The target is a bacterial ArsR family transcriptional regulator.

Target sequence: MIKAVAISAFGALAHEHRLQVFRMLIRKGPGGISAGDIAHRLGVPPSSLSFHLGQLERAGLIKSWRDQRRIIYAADIDGTRRVLTFLTEDCCDGHPEICGGLIAGNKARKGTPQRN

Starting minibinder sequence: HSLLYMQLEGMAEFAEALRTKNPREAFEEMARKFLRKFPSEDGKRFLRKFARGIAYVFGLSAEDLARIAEKYAQ

Predicted complex (target, then binder):
Amino acid sequence: MIKAVAISAFGALAHEHRLQVFRMLIRKGPGGISAGDIAHRLGVPPSSLSFHLGQLERAGLIKSWRDQRRIIYAADIDGTRRVLTFLTEDCCDGHPEICGGLIAGNKARKGTPQRN
Amino acid sequence: HSLLYMQLEGMAEFAEALRTKNPREAFEEMARKFLRKFPSEDGKRFLRKFARGIAYVFGLSAEDLARIAEKYAQ
Repeated sequence: MIKAVAISAFGALAHEHRLQVFRMLIRKGPGGISAGDIAHRLGVPPSSLSFHLGQLERAGLIKSWRDQRRIIYAADIDGTRRVLTFLTEDCCDGHPEICGGLIAGNKARKGTPQRN
Repeated sequence: HSLLYMQLEGMAEFAEALRTKNPREAFEEMARKFLRKFPSEDGKRFLRKFARGIAYVFGLSAEDLARIAEKYAQ
């Protein structure tokens, strides 16, 4: 169950177009890219792209919002950081909610300056 | 910004390798390509932590993946 977050993320990225979208959005940053522009760059039909974007968003890797008549997508910083925290932290056996409390100072070493 | 970008690129590289390789082979390919692009101490530190995470997630030997990480970190 705890591994499900990471497995979901890798499953969502295990497709050529989804990986390209993810890298494209990371490089663009928080302003994002419209669905139309993404489809144009990839050379894929909009319906095919819509399915891929849904998979990435369901995995918490990207997010979207409406800008007038367009839908804009960007990397989901909170979702991606959550996955990376699972993969790079060696605490709580993959329970980041518990480790998050520990890191946030619940078990921070008292009298020690907080680091990064 | 650049630290998060590096980590996300590493995750993406592993995911790409995983399309055609088992998790151990995918990690080794990722380790090689990743450290070629990010040979800094931050990159090496990330790879070592990522190795432990991947071993946990995919049920691999943490010692084996650590050995692979050190092979390319040296």

All structures and binding outcomes here are computed predictions, not measurements.

Round 1 changes binder histidine 1 to serine and alanine 12 to leucine. His1 has no steady target contact, while Ala12, in helix 1, rests against target Arg23. Checked in silico, the pair looks like a large upgrade and becomes the reference. Ser1 still makes no lasting contact, but Leu12 reaches target Leu13, Leu19 and Phe22 as well as Arg23. Filling this mostly hydrophobic patch probably outweighs the contacts lost nearby, though neither substitution is tested alone.

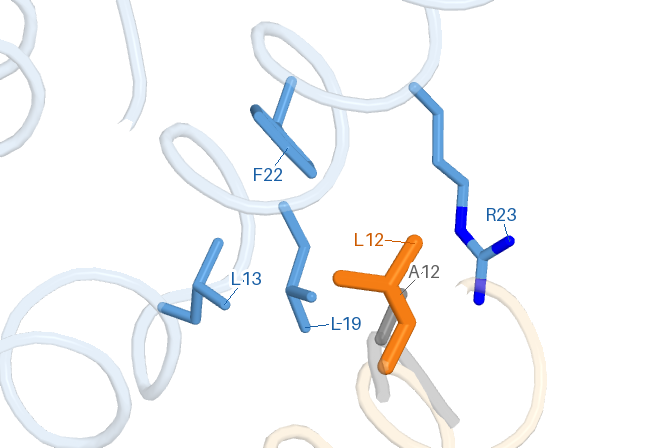
Alanine 12 to leucine, with the old side chain in gray, the new one in orange, and target Leu13, Leu19, Phe22 and Arg23 in blue. In every panel, a dashed line is a polar contact in that particular model; the description keeps to bonds found in a majority of the models.

Round 2 changes tyrosine 56 to asparagine in binder helix 3, where the ring lies against target Lys3 and Phe86. With this substitution, the predicted verdict for binding is severe impairment, and the reference stands. Asn56 makes a backbone hydrogen bond to target Lys3, but binder Val57 loses target Ile7 and Phe86. A short polar residue seems unable to support this nonpolar cluster.

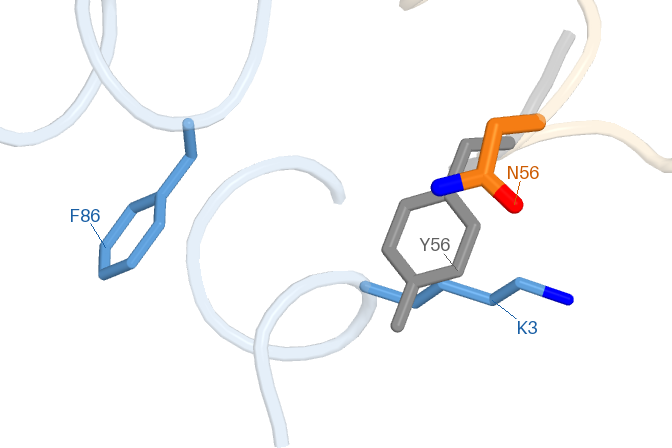
Tyrosine 56 to asparagine, beside target Lys3 and Phe86.

Round 3 changes leucine 12 to phenylalanine and phenylalanine 14 to tyrosine. Binder Leu12 fills the patch around target Leu19, and binder Phe14 meets target Phe10. The mutant's computed classification is affinity-reducing, so it is dropped. Tyr14 keeps its partner, whereas Phe12 holds target Phe22 and Arg23 but loses Leu13 and Leu19. A flat ring may fit there less well than branched leucine.

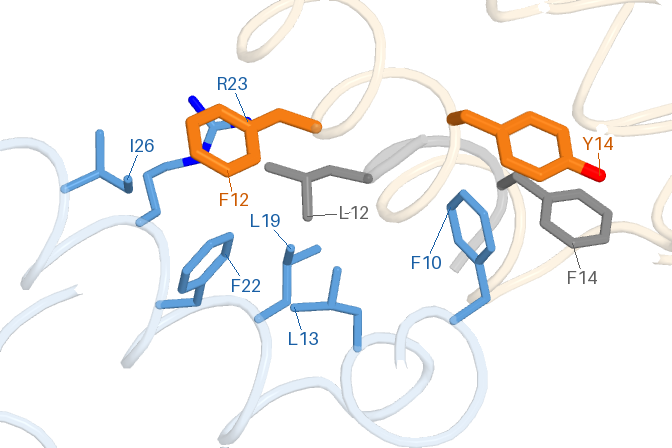
Leucine 12 to phenylalanine and phenylalanine 14 to tyrosine, with target Phe10, Leu13, Leu19, Phe22 and Arg23.

Round 4 changes methionine 11 to tryptophan and alanine 15 to methionine in binder helix 1. The first touches target Phe10 and Leu84, the second Phe10 and Leu13. The variant's predicted affinity is lower than that of the reference, which stays. Trp11 adds target Ala9, Leu13, Leu61, Val83 and Leu87, and Met15 adds target Leu19, but binder Leu12, Leu18 and Arg19 each lose some packing. The combined bulk may displace well-seated neighbors.

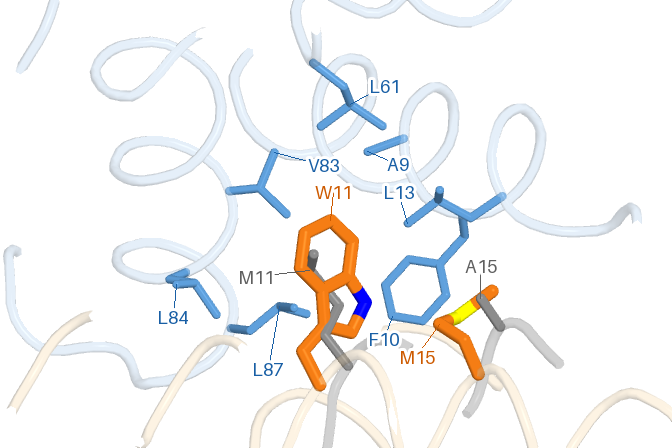
Methionine 11 to tryptophan and alanine 15 to methionine, among target Phe10, Leu13, Leu61, Leu84 and Leu87.

Round 5 changes phenylalanine 58 to tyrosine and alanine 73 to isoleucine. Binder Phe58, in helix 3, contacts target Phe10, while Ala73, in binder helix 4, has no steady partner on the target. In the model, the pair renders the binder much stickier, and both are carried forward. Tyr58 still meets target Phe10 and Ile73 gains no partner, so the contacts do not explain the gain or show which substitution supplies it.

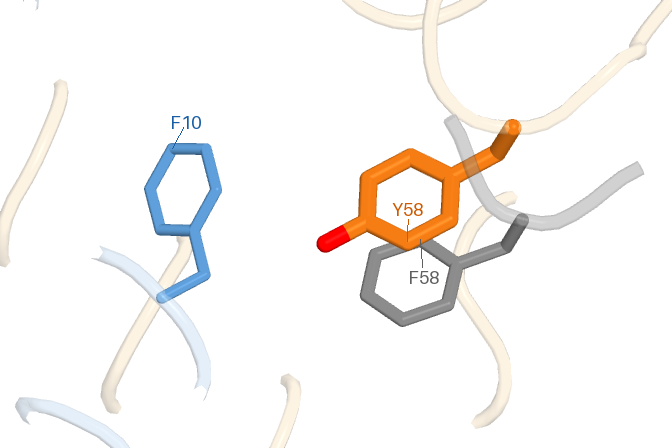
Phenylalanine 58 to tyrosine, beside target Phe10.

Round 6 changes methionine 11 to leucine, at the binder's contact with target Phe10 and Leu84. The modelled complex seems far more loosely bound, so methionine stays. Leu11 touches the same residues, leaving the loss unexplained by contacts. Methionine's flexible, unbranched chain may fit in a way that neither leucine nor tryptophan can.

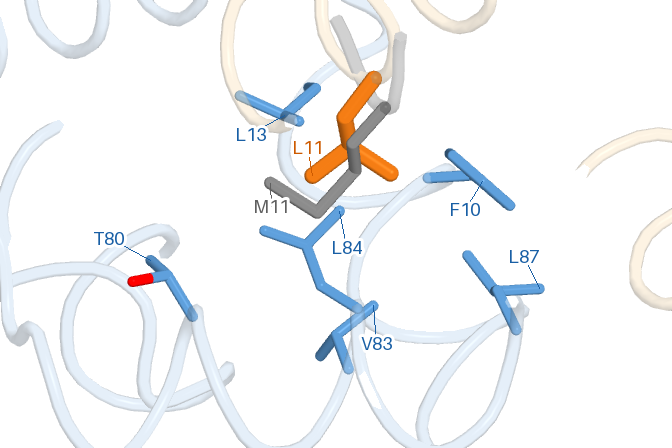
Methionine 11 to leucine, among target Phe10, Leu13, Val83, Leu84 and Leu87.

Round 7 changes lysine 49 to aspartate in binder helix 3, where the lysine leans on target Thr88. Computationally, this looks like a major downgrade and is discarded. Asp49 keeps that contact, so the cost may come from placing a negative charge near target Asp90.

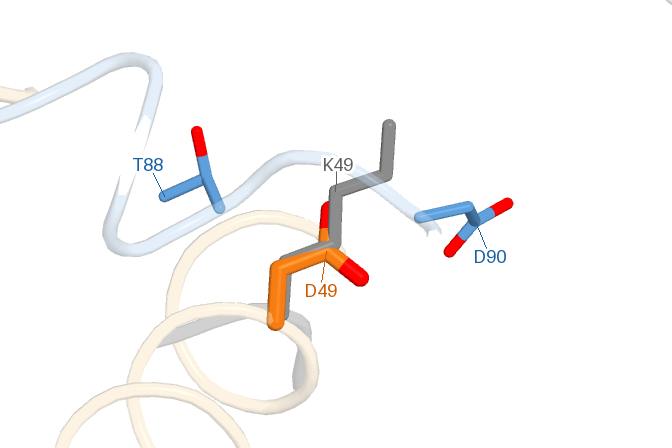
Lysine 49 to aspartate, with target Thr88 and Asp90.

Round 8 changes glutamate 13 to aspartate and tyrosine 56 to proline. Binder Glu13 grazes target Arg23, and Tyr56 lies against target Lys3, Phe86 and Pro96. If both are introduced, binding is expected to suffer greatly, and the reference holds. Asp13 forms a salt bridge with target Arg23, but Pro56 hardly reaches target Lys3, and binder Val57 loses target Ile7. Proline, lacking a backbone hydrogen-bond donor, plausibly disturbs helix 3.

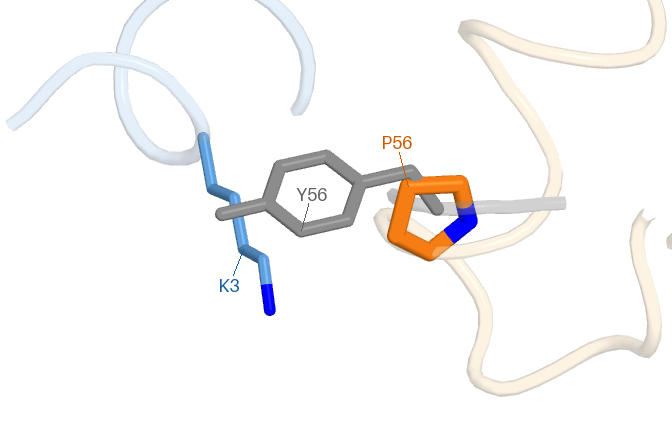
Tyrosine 56 to proline near target Lys3, with the old binder laid onto the new pose.

Round 9 changes leucine 4 to phenylalanine early in binder helix 1, where leucine only brushes target Ile77, Arg81 and Leu84. Predicted affinity is higher, and this variant becomes the reference. Phe4 settles against all three, probably through its greater reach. Meanwhile, binder Leu8 trades target Thr80 and Leu84 for Phe22, and binder Glu16 loses its salt bridge to target Arg23.

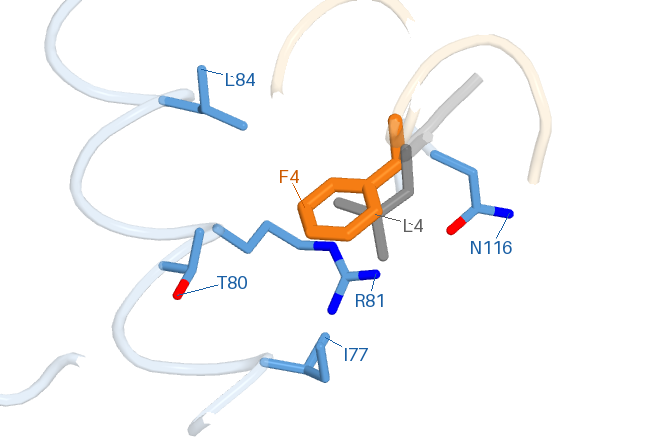
Leucine 4 to phenylalanine, with target Ile77, Thr80, Arg81 and Leu84.

Round 10 changes glutamate 9 to methionine and tyrosine 58 to leucine. Binder Glu9 forms a salt bridge with target Arg23, and Tyr58 touches target Phe10. The pair leaves the modelled binder much less sticky and is not kept. Met9 only skims target Arg23, while Leu58 leaves target Phe10 and scarcely reaches Ile7. Losing the charge pair, the aromatic contact or both could be responsible.

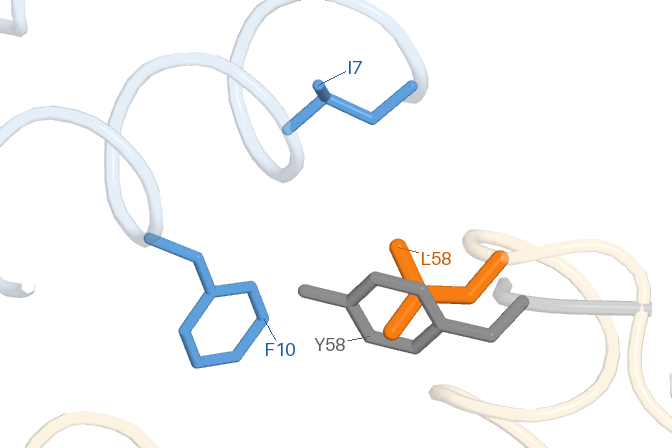
Tyrosine 58 to leucine, with target Ile7 and Phe10.

Round 11 changes leucine 18 to methionine and phenylalanine 50 to arginine. Both original binder residues contact target Phe10, and Phe50 also meets target Leu87. The predicted complex seems much more loosely bound, so the reference remains. The pose is too uncertain to assign new contacts. Burying arginine's charge among hydrophobic residues is a plausible cause, though Met18 may contribute.

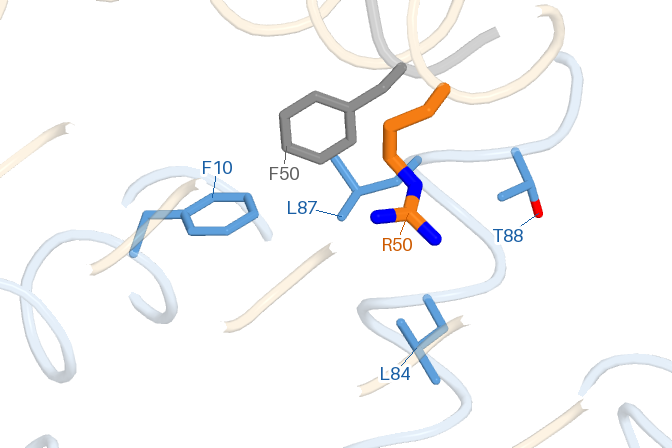
Phenylalanine 50 to arginine, with target Phe10, Leu84, Leu87 and Thr88.

Round 12 changes glutamate 9 to methionine and arginine 52 to methionine. The original residues form salt bridges with target Arg23 and Asp90, respectively. Checked in silico, this looks like a wash and is not adopted. Met9 has no steady partner, Met52 meets target Cys99, and binder Lys49 gains a salt bridge with target Glu89, perhaps offsetting the losses. This points toward position 58 as the main cost in round 10.

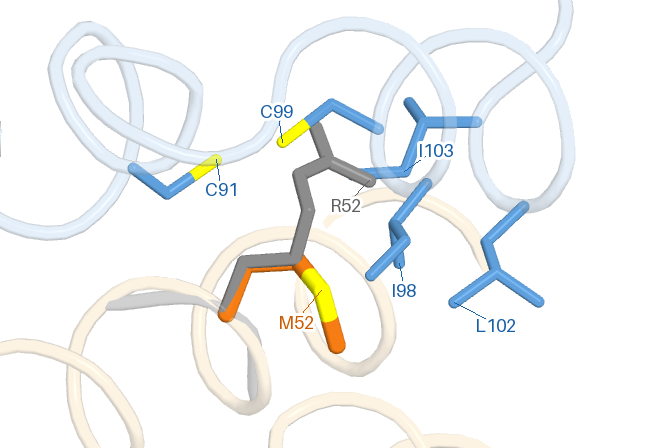
Arginine 52 to methionine near target Cys91, Ile98, Cys99 and Leu102, with the old binder laid onto the new pose.

Round 13 changes phenylalanine 14 to tyrosine alone, at its contact with target Phe10. The predicted verdict for binding is essentially no change, and Phe14 stays. Tyr14 preserves the contact, so the hydroxyl appears tolerated, which suggests that binder Phe12 drives the loss in round 3.

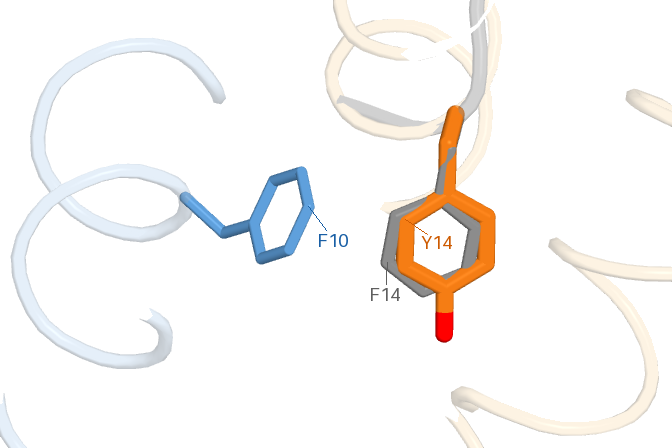
Phenylalanine 14 to tyrosine, beside target Phe10.

Round 14 changes arginine 19 to glutamate in binder helix 1, where arginine lies along target Ala14, His15 and Glu16. Computed affinity is about the same as that of the reference, which is retained. Glu19 keeps these partners and hydrogen-bonds to the backbone of target Glu16, while binder Leu8 loses target Phe22. The sign of the charge seems to matter little here.

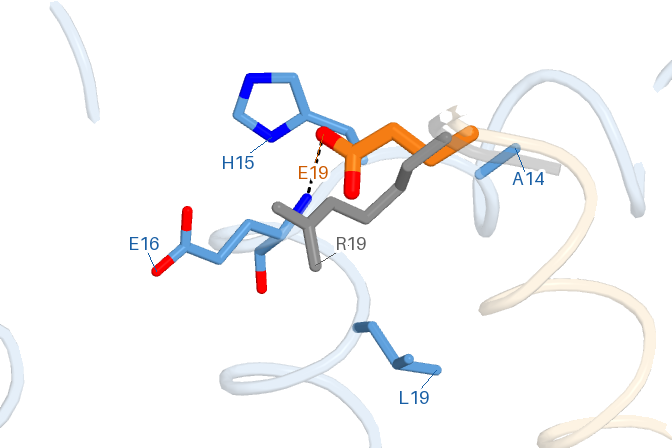
Arginine 19 to glutamate, with target Ala14, His15, Glu16 and Leu19.

Round 15 changes glutamate 9 to lysine and tyrosine 56 to glutamate. Binder Glu9 pairs with target Arg23, and Tyr56 rests on target Lys3 and Phe86. In the model, these render the binder far less sticky, and both are dropped. Lys9 puts a positive charge near target Arg23, and Glu56 only grazes target Lys3. Repulsion and lost nonpolar surface may both contribute.

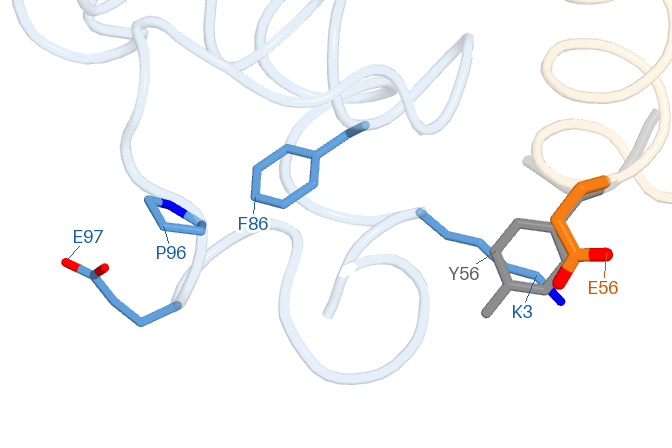
Tyrosine 56 to glutamate, with target Lys3, Phe86, Pro96 and Glu97.

Round 16 changes phenylalanine 14 to isoleucine, again opposite target Phe10. The computed complex seems more loosely bound, so the reference stands. Ile14 still touches target Phe10, which binder Ala15 now also reaches. Since tyrosine is tolerated, the position probably favors contact between aromatic rings.

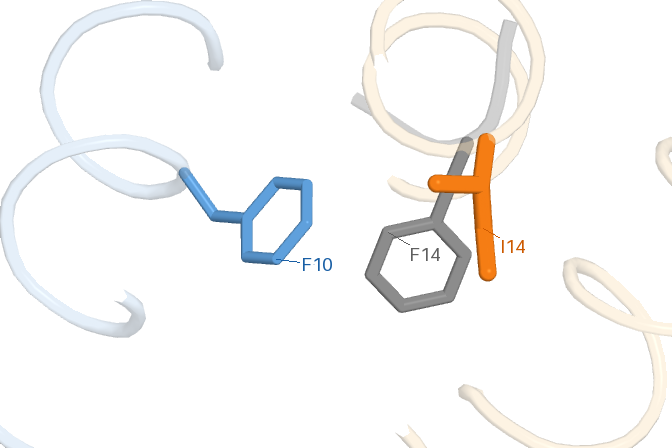
Phenylalanine 14 to isoleucine, beside target Phe10.

Round 17 changes leucine 3 to tyrosine and tyrosine 56 to leucine. Binder Leu3 has no steady target contact, while Tyr56 meets target Lys3 and Phe86. In silico, the pair looks like an even trade and is not carried forward. Tyr3 finds no partner, and Leu56 touches both target residues only lightly. Given the asparagine result, nonpolar bulk that suits a helix may matter more at position 56 than close packing.

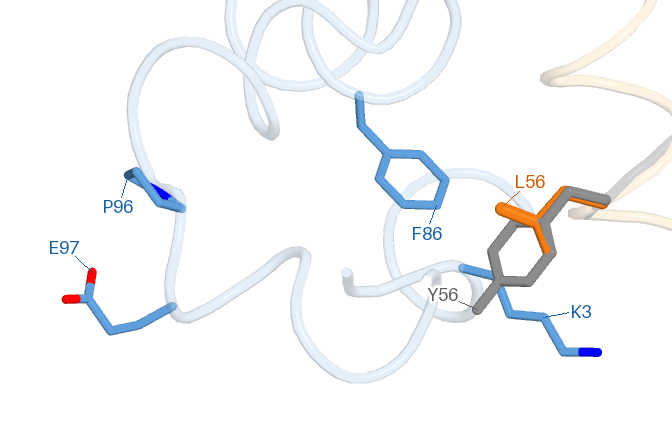
Tyrosine 56 to leucine, with target Lys3, Phe86, Pro96 and Glu97.

Round 18 changes phenylalanine 4 to aspartate, where the ring sits against target Ile77, Arg81 and Leu84. If this is introduced, binding is expected to stay about level, and the reference is unchanged. Asp4 makes no lasting contact, but binder Leu3 now meets target Ile77, Thr80 and Arg81. This hydrophobic neighbor apparently compensates for the missing ring.

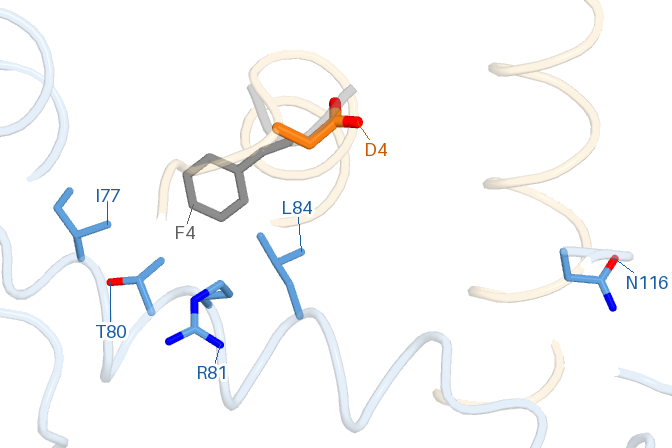
Phenylalanine 4 to aspartate, with target Ile77, Thr80, Arg81 and Leu84.

The best design overall comes from round 9 and is predicted to bind far better than the start. It carries histidine 1 to serine, leucine 4 to phenylalanine, alanine 12 to leucine, phenylalanine 58 to tyrosine and alanine 73 to isoleucine.

Final sequence: SSLFYMQLEGMLEFAEALRTKNPREAFEEMARKFLRKFPSEDGKRFLRKFARGIAYVYGLSAEDLARIAEKYIQ

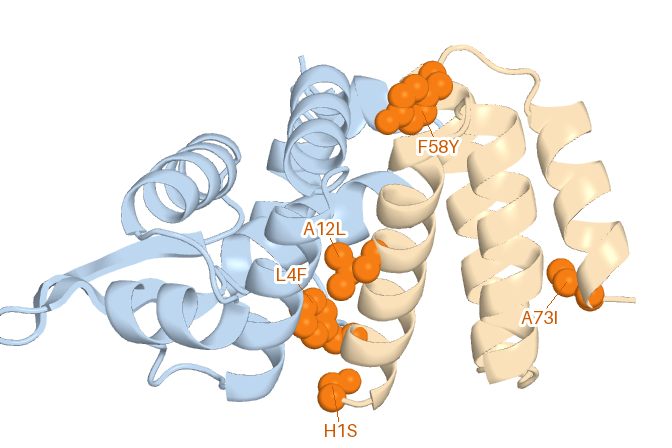
The whole final complex, with the target in pale blue, the binder in pale orange and side chains that differ from the start as orange spheres.

For this target, the predictions favor a closely fitted hydrophobic face on binder helices 1 and 3. Target Phe10 is central, surrounded by binder Met11, Phe14, Leu18, Phe50, Ile54 and Tyr58. The preferred side chains are flexible methionine at 11, an aromatic ring at 14 and probably tyrosine at 58. Leucine appears to suit position 12, against target Leu13, Leu19 and Phe22. At the edges, the models favor tyrosine or possibly leucine at 56, lysine over aspartate at 49, and a hydrophobic side chain reaching target Ile77 and Arg81 from position 4 or 3.

Charge reversal at binder position 19 appears tolerated, as does replacing the salt-bridging residues at 9 and 52 together with methionine. The predictions disfavor leucine at 11, isoleucine at 14 and asparagine at 56. Less certainly, because they are tested only in pairs, they also argue against extra bulk at 11 and 15, phenylalanine at 12, leucine at 58, arginine at 50, proline or glutamate at 56, and a positive charge facing target Arg23.